Fitting a small helical binder to a bacterial DNA-binding protein

How does a small protein grip a surface that mixes positive charges, hydroxyl groups and small nonpolar patches? Covering a nonpolar patch is usually rewarded, but covering a polar group strips away water that something must replace. Our target, a DNA-binding protein from Enterobacterales, poses both sides of this problem, with arginines and lysines lying beside a helical stretch rich in alanine and threonine.

The target sequence is: MNIKERMTRKEAAAYIGVSPATMATWACTGLVTIPYYRAGAKKVIYMKSDLDAYIDSTRTLQAPPRNMKKKVN

The starting design, a 77-residue minibinder, is: SADDRVLRKNLAIFVDYNFGEVFSKRQQDALVDRLAKAFGPRMRPEQFTVAGIAAFMRRNLRETYRIAKGVARELPN

Backbone model:
């Protein structure tokens, strides 16, 4: 396992494009759950594979405009 | 008050546990103060445990998020 696979909370936040405060708040509230390991009393380690899974889970497609969903007779 | 002291002590434990690697001491103290002021009046004293704090924040996750972002924005490292 190389060093790039293991990330601190600050590194993980930068990797997925959110602030470190956002990630800490997600973890303590459960709003967004990404697995992590406790490395000490207050240190956490995220795995890149779990962060990639989160990124993949947020993929969305643009929905068509509501009016285009109606059938025309 | 004795209840307020208990709340703030357990908030400090909770905040250090969850924000200790990302917030400075100054930011942690501000977060404890803001959370105590915002949530303390809305909690019963028996909820002033680390578990009770965690549960209350989970039920109020948007406000918790807003408060934590406010600390980071207003008190940068």
């Amino acid at each position: 396992m190389n060093i790039k696979e293991r990330m601190t909370r600050k590194e993980a936040a930068a990797y997925i494009g959110v602030s470190p405060a956002t990630m800490a708040t997600w973890a303590c509230t459960g709003l967004v759950t990404i697995p992590y390991y406790r490395a000490g009393a207050k240190k956490v380690i995220y795995m890149k594979s779990d962060l990639d899974a989160y990124i993949d889970s947020t993929r969305t497609l643009q929905a068509p405009p509501r009016n285009m969903k109606k059938k025309v007779n | 008050s004795a209840d307020d002291r208990v709340l703030r002590k357990n908030l400090a434990i909770f905040v250090d546990y969850n924000f200790g690697e990302v917030f400075s001491k100054r930011q942690q103290d501000a977060l404890v103060d803001r959370l105590a002021k915002a949530f303390g009046p809305r909690m019963r004293p028996e909820q002033f445990t680390v578990a009770g704090i965690a549960a209350f924040m989970r039920r109020n996750l948007r406000e918790t998020y807003r408060i934590a972002k406010g600390v980071a924005r207003e008190l940068p490292n």

All structures here are computed rather than measured, so every effect on binding is a prediction. Each variant makes one swap in the working design, the best binder so far, and is compared with it.

In the binder's first helix, F14 rests against target C28. Is binding diminished in the F14I variant?

Result: No, predicted binding is essentially undiminished. Isoleucine only grazes target C28, which suggests that close packing from this position is dispensable. With nothing gained, the working design keeps F14.

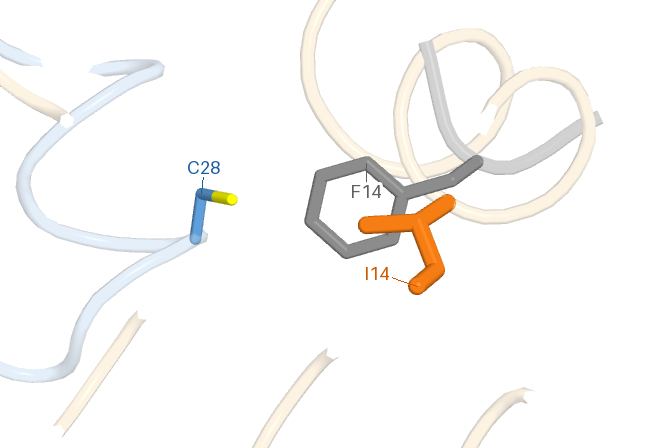
F14I is shown near target C28, with the old side chain gray, the new one orange and the target residue blue. These views use one predicted model apiece and draw its polar contacts as dashes; the text counts only contacts that most of the models share.

K69, in the binder's fourth helix, just brushes target T22. Would you expect the charge reversal K69E to damage binding?

Result: It doesn't; modelled binding improves. Glutamate forms hydrogen bonds with target S19 and T22, and with the backbone of T22. A carboxylate can accept bonds from hydroxyls and backbone amides, which lysine's charged tip cannot, and this probably suits the spot. K69E joins the working design.

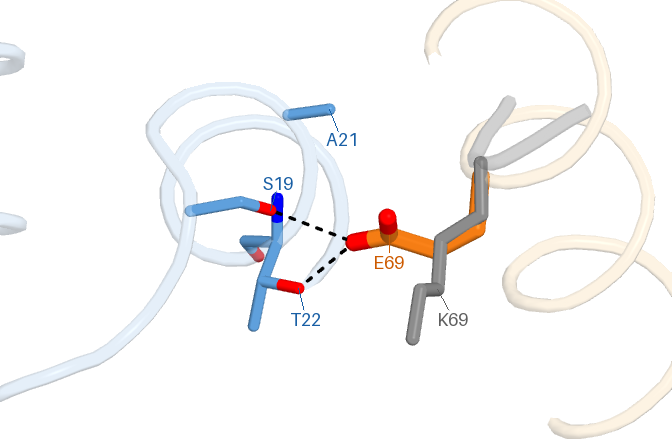
K69E is shown with target S19, A21 and T22.

Binder F19, in the first helix, lies across target A24, T25 and C28. Does F19V reduce affinity?

Result: Yes, predicted affinity falls sharply. The variant has no reliable modelled placement on the target, so its contacts cannot be described. A broad ring plausibly covers these small residues in a way that short, branched valine cannot. F19 stays.

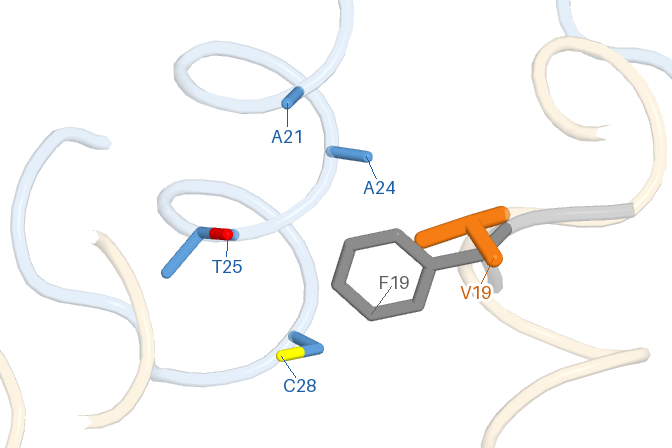
F19V is shown with target A21, A24, T25 and C28.

L61, at the start of the binder's fourth helix, sits against target T29 and L31. What verdict would you give L61P?

Result: Favourable; computed binding goes up. Proline meets the same target residues, so the contacts alone do not explain the gain. Proline is often tolerated at the start of a helix, and a more compact side chain may fit better here. L61P is carried forward.

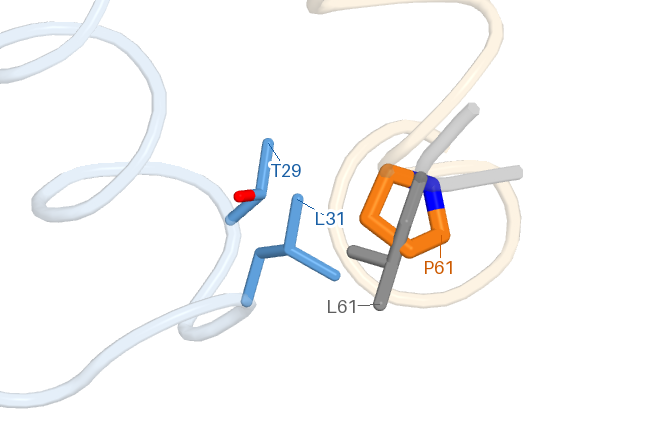
L61P is shown beside target T29 and L31.

The binder now presents P61 to target T29 and L31. Is binding diminished when P61A removes the ring?

Result: No, it is predicted to stay about level. Alanine keeps both partners. Since it serves about as well as proline, small size is a likelier explanation than ring rigidity for the advantage over leucine. The working design retains P61.

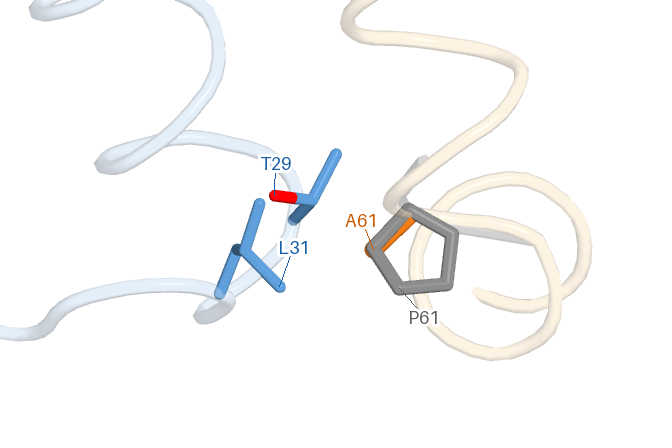
P61A is shown beside target T29 and L31.

V22, in the loop after the binder's first helix, nestles against target R9 and P20. In your assessment, does V22Y damage binding?

Result: It does; predicted binding suffers badly. Tyrosine still reaches target P20, but leans on K10 in place of R9. The large ring may be too bulky to sit where valine does. V22 is kept.

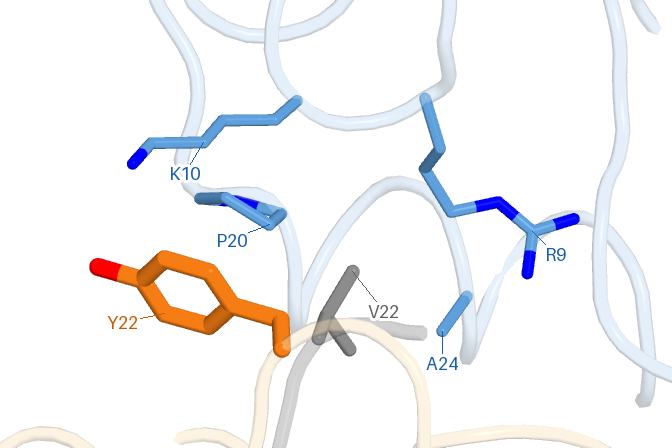
V22Y is shown with target R9, K10, P20 and A24.

Its loop neighbour, binder E21, makes only glancing contact in the working design with target T8, R9, K10, K42, K43 and V44. Does E21M reduce affinity?

Result: No, affinity seems to increase in the model. Methionine packs against target R9 and K42, although binder Y17 loses its packing against target A41. Arginine and lysine have hydrocarbon stems beneath their charges, and a flexible nonpolar chain may gain more from those stems than a loosely placed glutamate gains from the tips. E21M enters the working design.

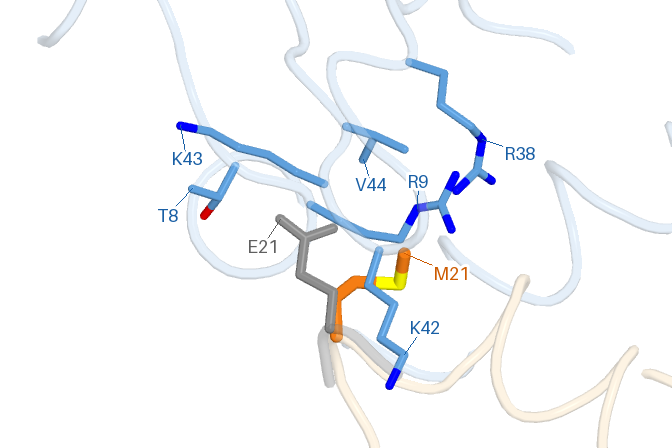
E21M is shown with target T8, R9, R38, K42, K43 and V44.

G70, in the binder's fourth helix, has no lasting contact with the target. What is your verdict on G70R?

Result: Unfavourable; predicted binding goes down. Arginine finds no steady partner either, but contacts shift elsewhere. Binder Y17 regains packing against target A41 while losing its backbone hydrogen bond to target R38, and binder M21 comes away from target R9. The harm appears indirect, perhaps through a change in how the binder sits. G70 remains.

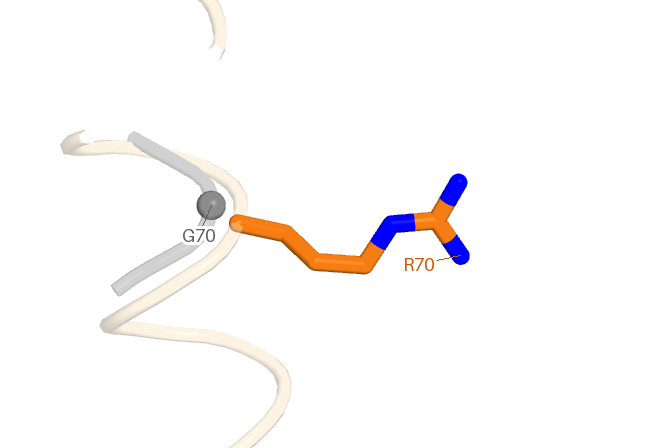
G70R is shown, with no target residue close enough to be drawn.

In the same helix, binder Y65 covers target T22 and T25. Is binding diminished in the Y65L variant?

Result: No; it is predicted to be enhanced. Leucine covers the same threonines, and binder T64 now also packs against target T25. Meanwhile, binder E69 gives up its hydrogen bonds to target S19 and the T22 backbone. The smaller side chain may let the helix settle into packing that is worth more than those bonds. Y65L is adopted.

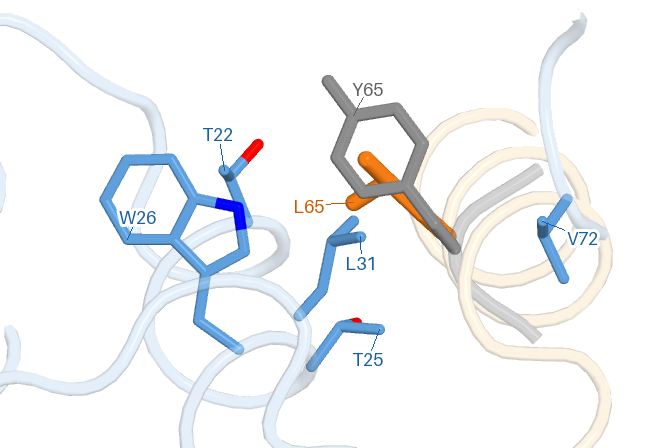
Y65L is shown with target T22, T25, W26, L31 and V72.

A54, in the binder's third helix, makes no consistent target contact. Do you think adding a hydroxyl with A54S damages binding?

Result: It doesn't; computed binding is stable. Serine comes just within reach of target C28, apparently too lightly to matter. The working design keeps A54.

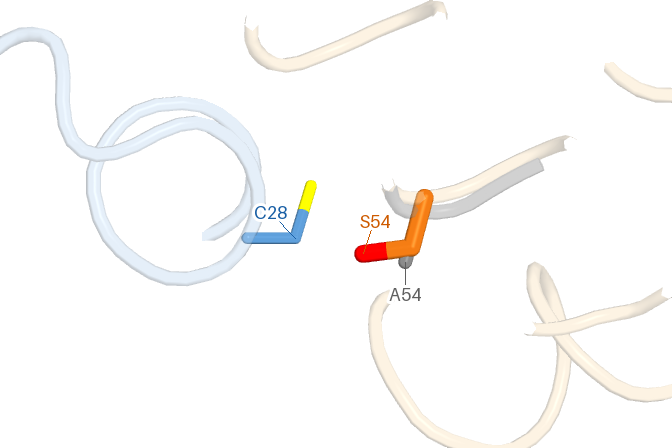
A54S is shown near target C28.

Binder E69, in the fourth helix, still holds a hydrogen bond to target T22. Does shortening it with E69D reduce affinity?

Result: No, predicted affinity seems steady. Aspartate bonds to target T22 and restores the bonds to S19 and the T22 backbone. Either acid appears to serve, and extra hydrogen bonds need not pay, perhaps because they replace bonds to water. E69 stays.

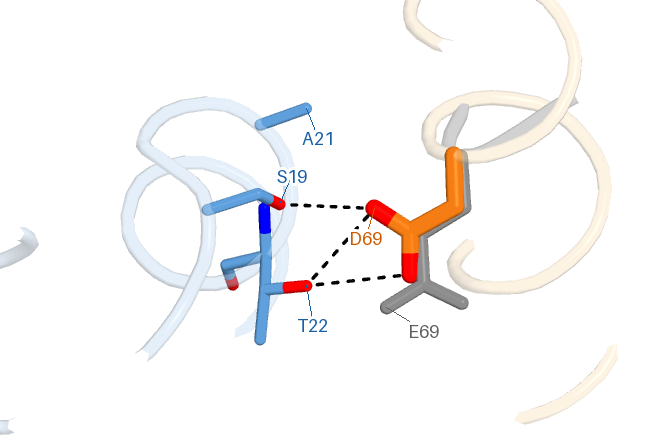
E69D is shown with target S19, A21 and T22.

N60 lies in the loop between the binder's third and fourth helices, without a regular partner on the target. How would you judge N60E?

Result: Neutral; modelled binding is flat. Glutamate finds no lasting partner either, so added negative charge seems to bring little at this position. N60 is retained.

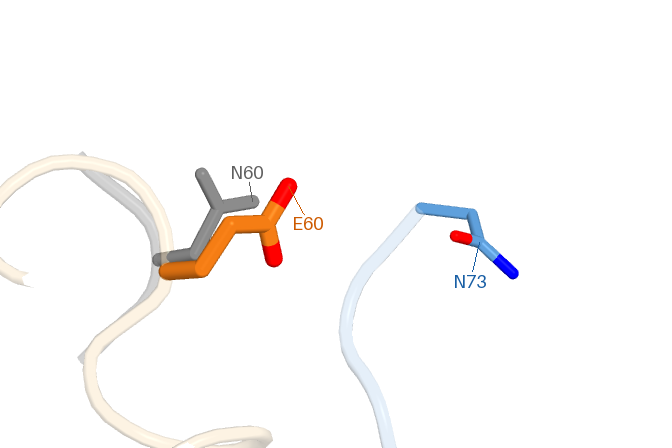
N60E is shown near target N73.

Binder V22 still sits in its loop against target R9 and P20, but the working design has acquired M21 and L65 since tyrosine was tried here. Is binding diminished by V22Y in this setting?

Result: Yes, predicted binding is diminished. Tyrosine keeps both partners and adds target A24. Binder Y17 gains packing and a hydrogen bond at target A41, and binder F19 reaches target A21. However, the backbone hydrogen bonds from binder Y17 to target R38 and from binder N18 to target R9 disappear, as does N18's packing against target C28. The ring probably displaces the first helix from contacts worth more than the new ones. V22 stays.

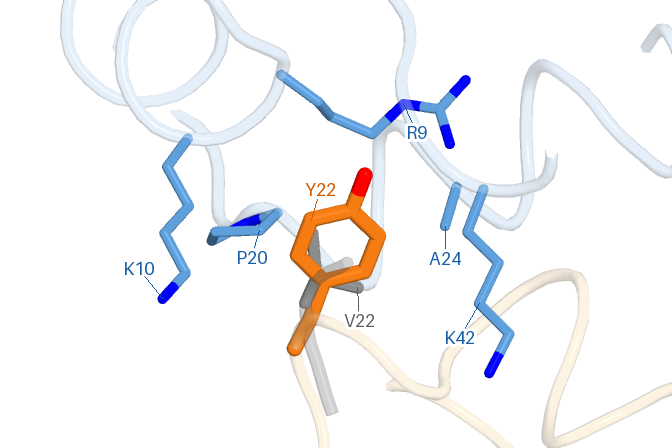
V22Y is shown with target R9, K10, P20, A24 and K42.

In the same loop, binder M21 lies along target R9 and K42. Would you expect M21H to damage binding?

Result: It does; binding suffers in the prediction. Histidine packs against target K42 and K43 and hydrogen bonds to their backbones, but no longer rests on R9. A rigid, polar ring seems a poor substitute for a flexible chain that spans target R9 and K42. M21 is kept.

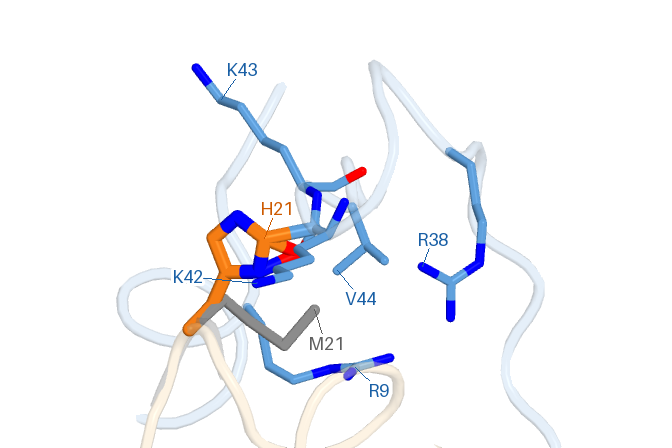
M21H is shown with target R9, R38, K42, K43 and V44.

Consider binder N60 again, a loop residue with no stable hold on the target. Does the nonpolar swap N60M reduce affinity?

Result: No, computed affinity holds about steady. Methionine also fails to engage the target. With amide, acid and nonpolar side chains faring alike, this position probably contributes little to the interface. N60 remains.

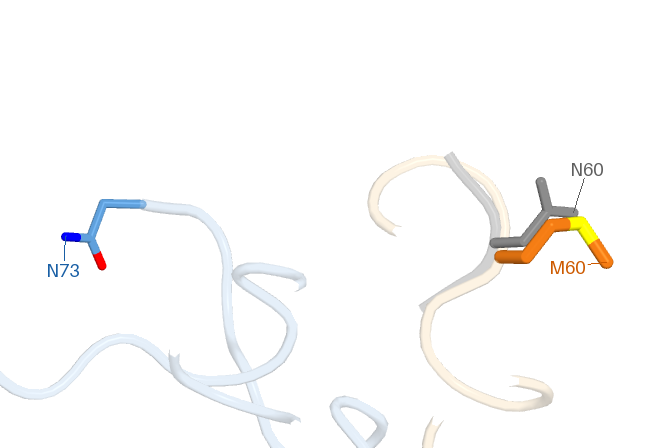
N60M is shown near target N73.

R62, in the binder's fourth helix, leans on target L31. What verdict would you give R62F?

Result: Neutral; predicted binding hardly moves. Phenylalanine leans on the same leucine, which suggests that arginine's stem already supplies the packing available and that its charge is not essential. The working design keeps R62.

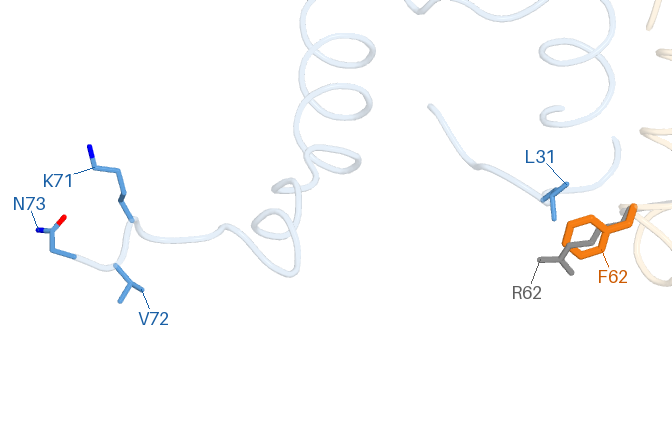
R62F is shown with target L31, K71, V72 and N73.

In the binder's third helix, R58 presses against target T29. Is binding diminished in the R58T variant?

Result: No, it is effectively undiminished in the model. The shorter threonine only skims target C28 and T29, so the arginine's contact probably carries little weight. R58 stays.

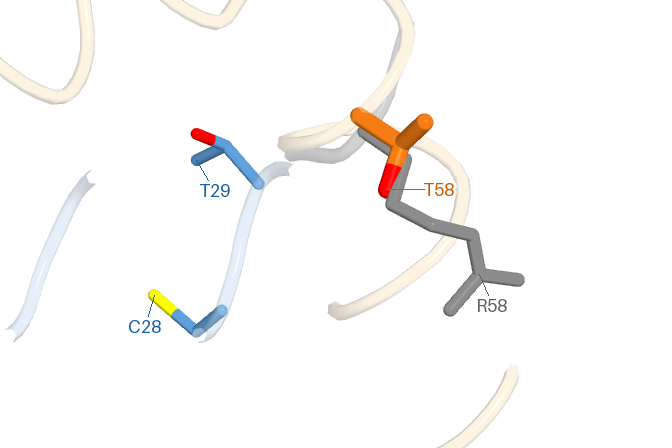
R58T is shown beside target C28 and T29.

D4, near the beginning of the binder's first helix, has no persistent target contact. In your assessment, does D4E damage binding?

Result: It doesn't; predicted binding is stable. Glutamate keeps the charge and likewise stays clear of the target, which presumably explains the lack of effect. D4 is retained.

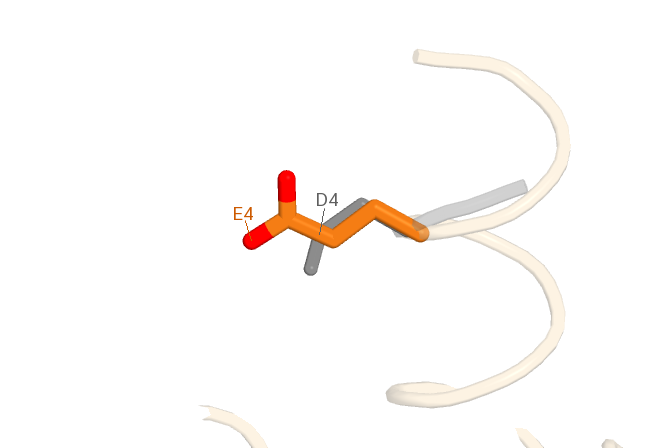
D4E is shown, with no target residue near enough to be drawn.

The best design overall carries K69E, L61P, E21M and Y65L. It is predicted to bind far better than the start, and its interface is modelled with confidence.

Its sequence is: SADDRVLRKNLAIFVDYNFGMVFSKRQQDALVDRLAKAFGPRMRPEQFTVAGIAAFMRRNPRETLRIAEGVARELPN

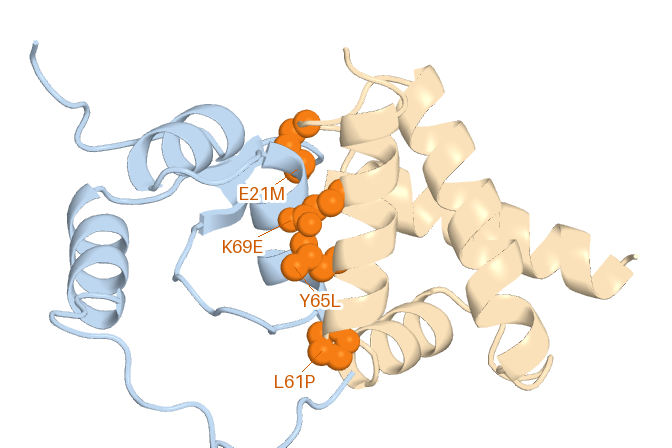
The whole final complex is shown with the target pale blue, the binder pale orange and the side chains that differ from the start as orange spheres.

What, then, does this target want from a binder? In the first helix and its following loop, the predictions favour a broad ring at binder F19 over target A24, T25 and C28, a compact V22 against target R9 and P20, and a flexible, nonpolar M21 along target R9 and K42. Around them, binder D16 forms a salt bridge with target K42, while binder Y17 and N18 hydrogen bond to target R38 and R9, respectively, though no swap tests these residues directly.

In the binder's fourth helix, the predictions favour a small residue at 61, proline or alanine, against target T29 and L31. They prefer leucine to tyrosine at 65, over target T22 and T25, and an acid of either length to lysine at 69, beside target T22. Binder positions 4, 14, 54, 58, 60 and 62 tolerate the swaps tried without benefiting from them.

The predictions argue against shrinking binder F19 to valine, enlarging V22 to tyrosine, replacing M21 with histidine and putting arginine at G70. Overall, they favour side chains that fit without unsettling their neighbours over those that merely add contacts.